Q: The target is the 2Fe-2S iron-sulfur cluster binding domain-containing protein from Paraburkholderia elongata.

Target sequence: MSNINPIENQPHAESVLADVQTVASLVLTTREGLTHRLEARPGLSVMEIIRDAGIDELLALCGGSCSCATCHVYIDPEFEGRLGRMSDDENDLLDAASNRKANSRLSCQLLFRDELEGLKVTIAQD

Starting minibinder: QIRKIILLIISQIETLRRAIRKFLKKVKSSHHGVSKKEREEFIKKLRRLIRKFIETIIEKIRQL

Every structure and outcome here is computed, not measured. What does T56G/K60Y do in the binder's second helix?

A: Predicted binding is about the same, so the starting design stays the running best. G56 gives up threonine's hydrogen bonds to target S65 and S67, and Y60 loses lysine's contact with target C62. Binder K52 gains contact with target D89, which may compensate.

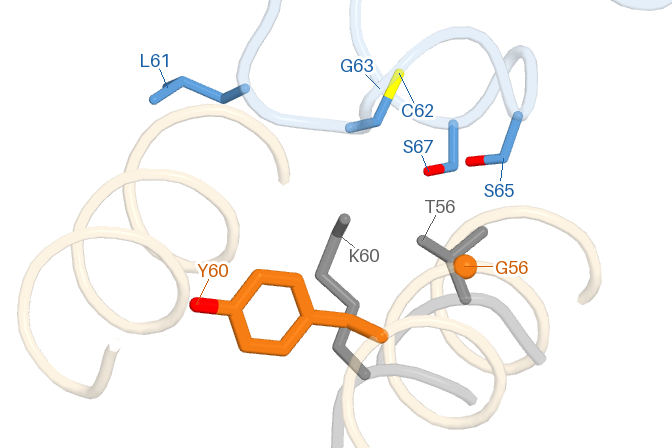
T56G/K60Y near target C62, S65 and S67, with old side chains gray, new ones orange and target residues blue. In every panel, a dashed line is a polar contact in that particular model; the description keeps to bonds found in a majority of the models.

Q: What about R18P/R48M, one replacement in each helix?

A: This mutant is far inferior by the score, with no reliable placement on the target. R18 originally lies against target A96, and R48 forms a salt bridge with target D92. Proline may disrupt the first helix, and methionine cannot pair with an acid.

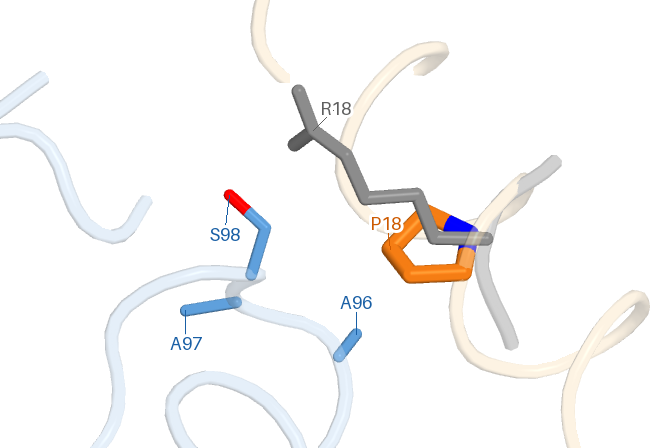
R18P laid onto the earlier design's pose, near target A96, A97 and S98.

Q: How does L8M/F53Y fare?

A: Predicted affinity is much lower, and the docking is uncertain. In the running best, first-helix L8 nestles against target L61, C62 and C68, while second-helix F53 meets target S67 and L93. Either spot may be sensitive to shape.

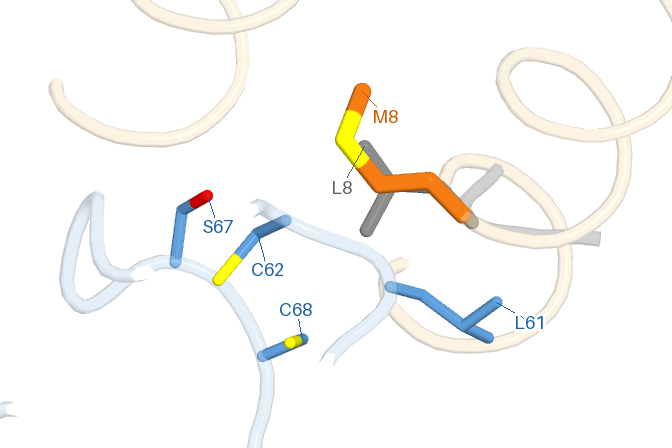
L8M near target L61, C62, S67 and C68.

Q: And R18L/K60I?

A: It is predicted to destabilize the complex. L18 still touches target A96, but I60 leaves target C62. Despite new contacts elsewhere, binder F53 loses its packing and T56 its bond to target S65, suggesting a poorer seat for the second helix.

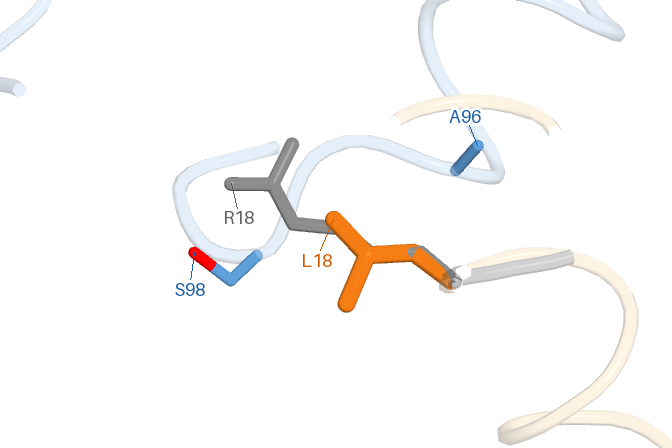
R18L near target A96 and S98.

Q: What happens with K4L/R48K?

A: Predicted affinity is essentially unchanged. Early in the first helix, L4 removes a positive charge near target R51 but only grazes target L61. K48 bridges to target D89 instead of D92, and binder K45 loses its salt bridge to target D95. Gains and losses may cancel.

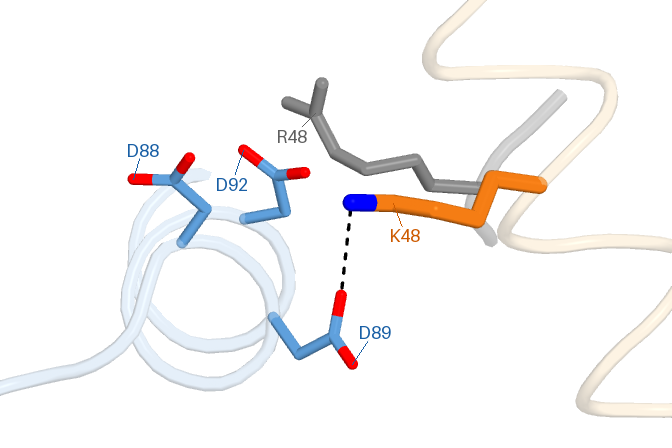
R48K near target D88, D89 and D92.

Q: What about L8Y/F53L?

A: Predicted binding is far weaker, and no trustworthy pose emerges. Tyrosine may crowd L8's place among target L61, C62 and C68, but F53 changes too, so the cause stays open.

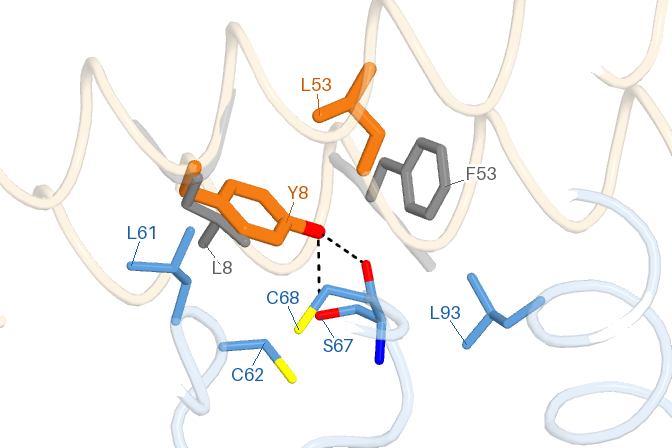
L8Y/F53L near target L61, C62, S67, C68 and L93.

Q: How does K4Q/F53W compare?

A: It is predicted to destabilize the complex greatly. Q4 sheds the charge near target R51 and just brushes L61. W53 loses phenylalanine's packing on target L93 and scarcely reaches S67, perhaps because the larger ring fits poorly.

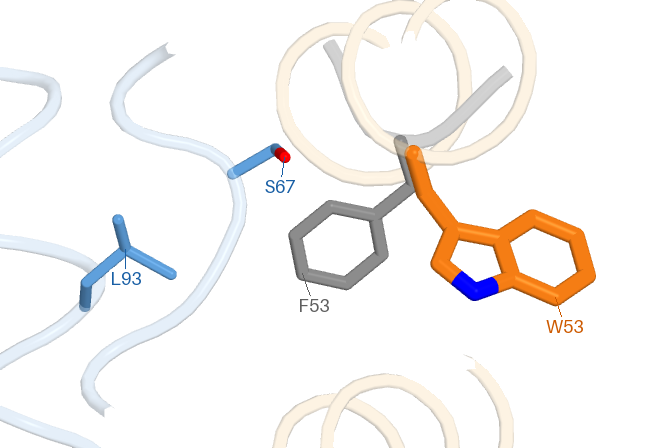
F53W near target S67 and L93.

Q: And K4Y/T15V, both in the first helix?

A: By the score, it is inferior. Y4 settles on target L61, and V15 presses on target A96, which threonine only skims. However, binder L8 loses target C68 and T56 its bond to target S65, possibly outweighing the added packing.

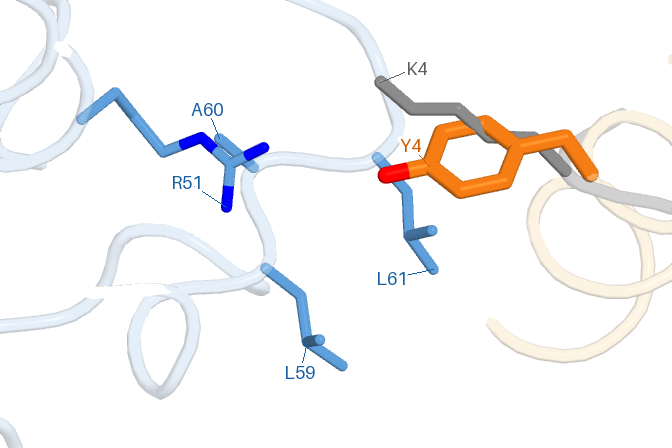
K4Y near target R51, L59, A60 and L61.

Q: What does L7K/R18K do in that helix?

A: Predicted affinity is lower. K7 keeps leucine's contact with target L61, while K18 trades packing on target A96 for a hydrogen bond to S98. A charge beside the greasy L61 may be costly.

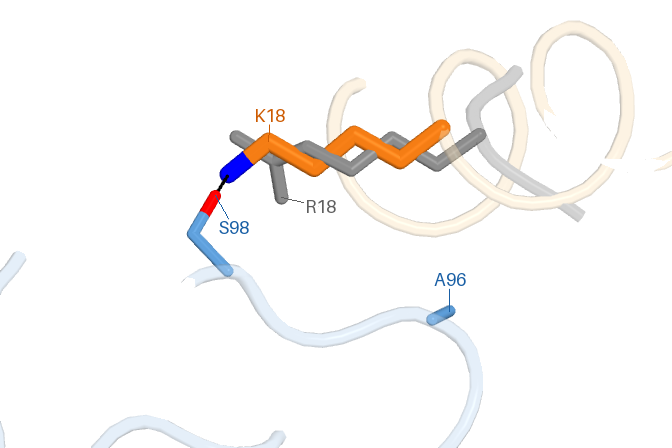
R18K near target A96 and S98.

Q: And R18K/K45R?

A: Predicted binding is weaker. K18 stays on target A96. In the second helix, R45 bridges to both target D92 and D95, where lysine bridges only to D95, and R48 adds a bridge to target D89. These contacts don't explain the decline, though both R18K mutants fall behind.

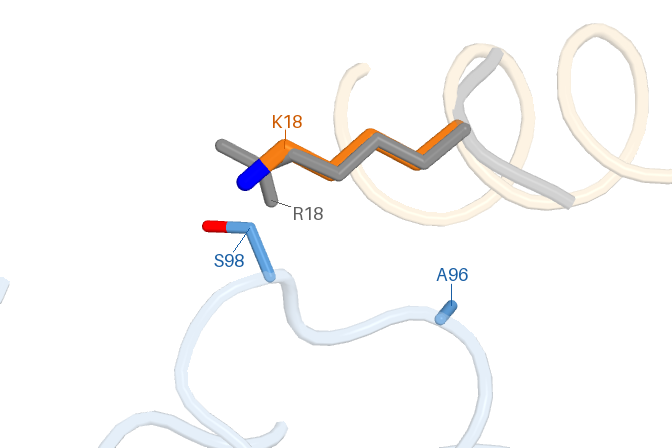
R18K beside target A96 and S98.

Q: What about two first-helix tyrosines, Q12Y/A19Y?

A: The pair is predicted to destabilize the complex. Y12 keeps glutamine's bond to the target S67 backbone and adds contacts with S67 and C68, while Y19 covers target A96. But binder L8 loses C68, R18 loses A96, and K22 loses its salt bridge to target D95. The rings may displace their neighbors.

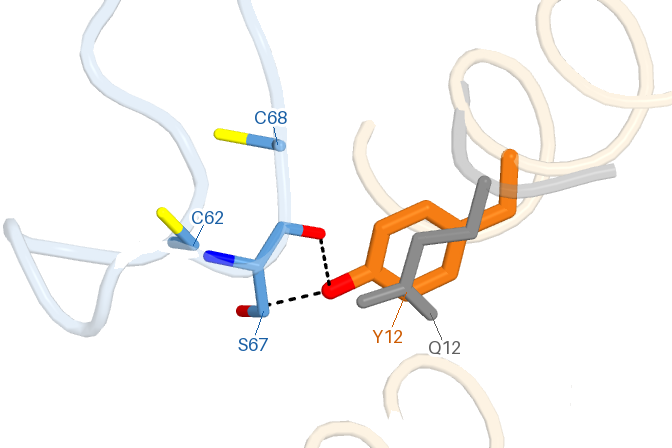
Q12Y near target C62, S67 and C68.

Q: How does R18V/A19L fare?

A: It is superior by the score and becomes the running best. V18 keeps the contact with target A96, and L19 packs against target D95 and A96, where alanine hardly reaches. Binder T15 also meets A96, K45 switches its bridge from D95 to D92, and R48 adds D89. Moderate nonpolar side chains plausibly suit this stretch of target helix, though neither replacement is tested alone.

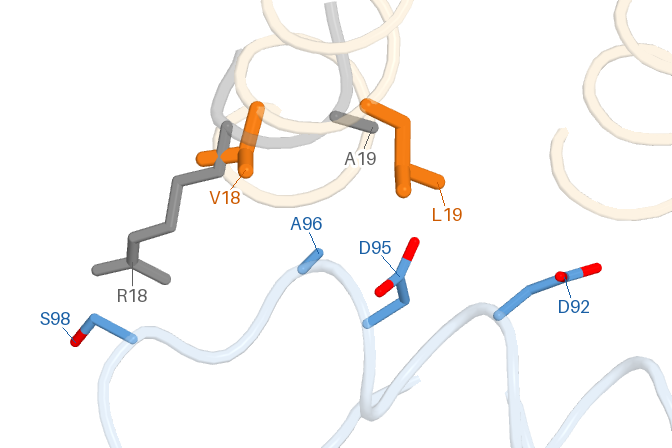
R18V/A19L near target D92, D95, A96 and S98.

Q: What does K4Q/T15W do on that background?

A: Predicted affinity drops steeply, with no dependable binding pose. K4 now lies on target L61 and T15 on target A96. Tryptophan may be too large there, although K4Q also appears in an earlier large loss.

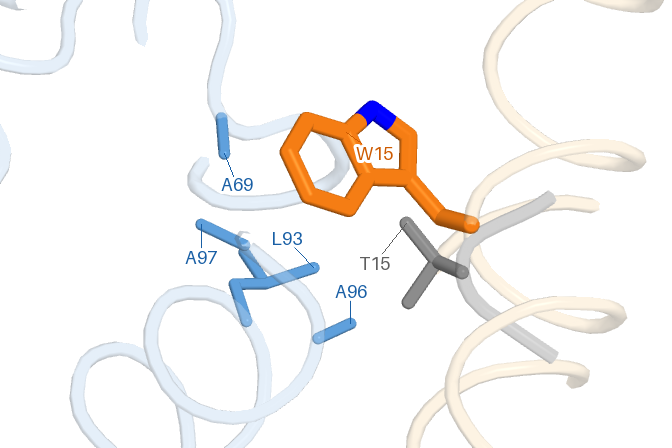
T15W near target A69, L93, A96 and A97.

Q: And K4R/S11V, in the first helix?

A: Predicted binding is stronger, and both replacements carry forward. R4 remains near target R51 and on L61, but adds a hydrogen bond to the target L59 backbone. V11 packs against target T70, whereas serine only grazes C68, and binder Q12 gains another bond to target S67. Arginine's reach and valine's nonpolar surface may both help.

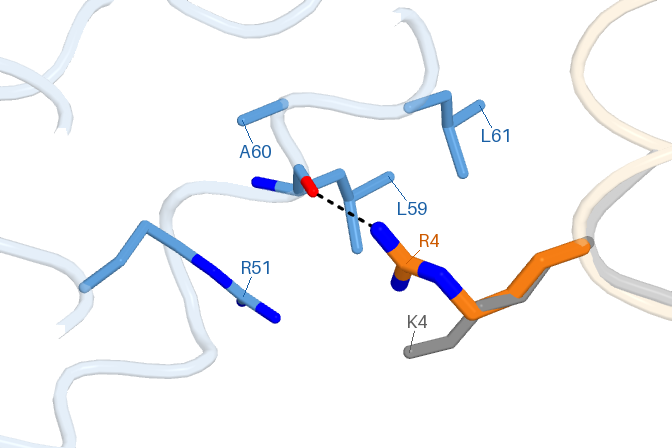
K4R near target R51, L59, A60 and L61.

Q: What about V11F/R48Y?

A: This mutant is inferior by the score. F11 adds target L61 to valine's contact with T70, but binder Q12 loses its extra bond to S67. Y48 hydrogen-bonds to target D89 in place of arginine's salt bridges to D89 and D92, probably a poor trade on an acidic surface.

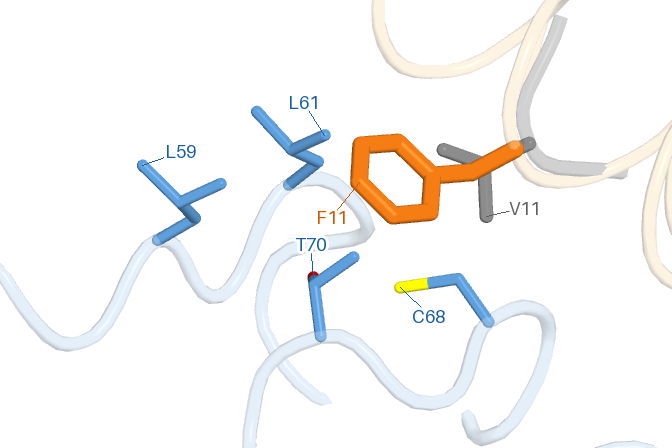
V11F near target L59, L61, C68 and T70.

Q: How does K45R/F53M compare?

A: It is predicted to stabilize the complex and becomes the running best. R45 keeps the salt bridge to target D92, while binder R48 loses its own. M53 gives up phenylalanine's packing on target S67 and L93, and binder L49 takes up L93. Flexible methionine may let the helix settle, but the contacts don't clearly explain the gain.

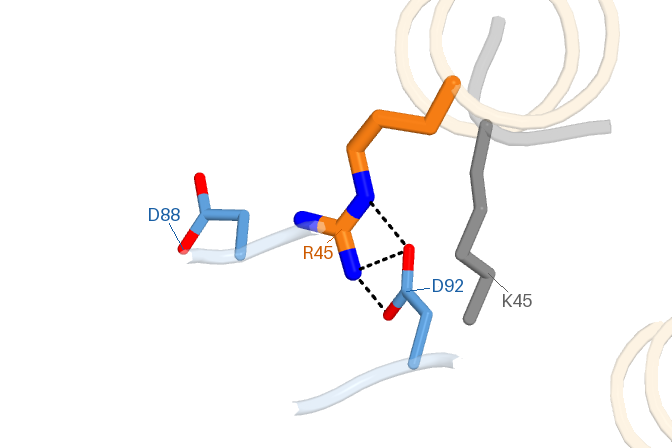
K45R near target D88 and D92.

Q: And M53H/T56Y?

A: Predicted binding is much weaker. H53 bonds to the target S67 backbone, while binder Q12 loses its bond to that backbone. Y56 exchanges threonine's bonds to target S65 and S67 for one to G63, and binder K60 leaves target C62. Two rings may crowd this loop.

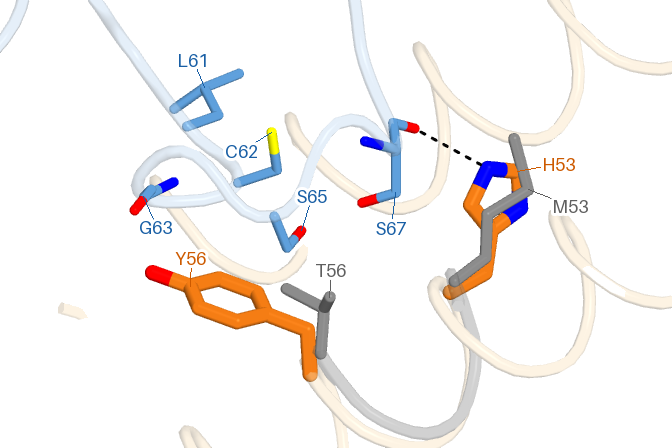
M53H/T56Y near target L61, C62, G63, S65 and S67.

Q: What does R48M/L49S do in the second helix?

A: It lowers predicted affinity. M48 loses the salt bridge to target D89, and S49 the packing on target L93. Binder R45 picks up target D88 and D89, apparently without making up the difference.

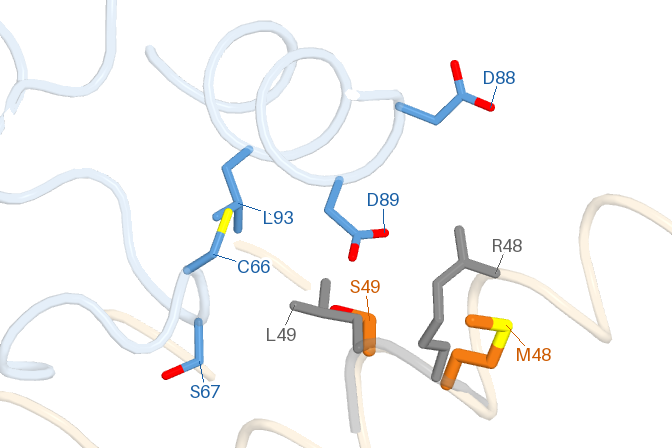
R48M/L49S near target S67, D88, D89 and L93.

Q: Which design is best overall?

A: The one carrying K4R/S11V/R18V/A19L/K45R/F53M. Its predicted binding is far stronger than the starting design's, and its interface is modelled with confidence.

Final sequence: QIRRIILLIIVQIETLRVLIRKFLKKVKSSHHGVSKKEREEFIKRLRRLIRKMIETIIEKIRQL

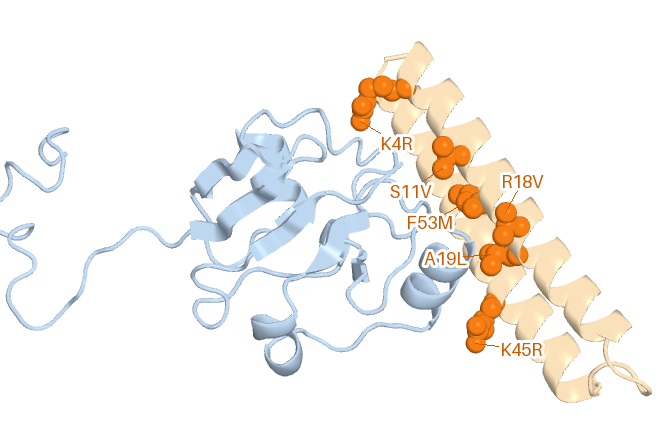
The final complex, with the target pale blue, the binder pale orange and side chains that differ from the start as orange spheres.

Q: What does this target want from a binder?

A: The predictions favor nonpolar side chains of modest size: binder L7 and L8 against the target loop around L61, V11 on target T70, V18 and L19 beside T15 on target A96, and L49 on target L93, with methionine at binder position 53.

They also favor positive charges at binder positions 45, 48 and 52, facing target D89 and D92. Hydrogen bonds run from binder R4, Q12 and K22 to the backbones of target L59, S67 and D95, respectively. Binder T56 bonds to target S65 and S67, though one mutant loses those bonds at little predicted cost.

They disfavor proline within the first helix, replacing L8, losing the charge at binder position 48, and new aromatic rings at 11, 12, 15, 19 or 53. Every replacement comes paired with another, so these preferences are inferences.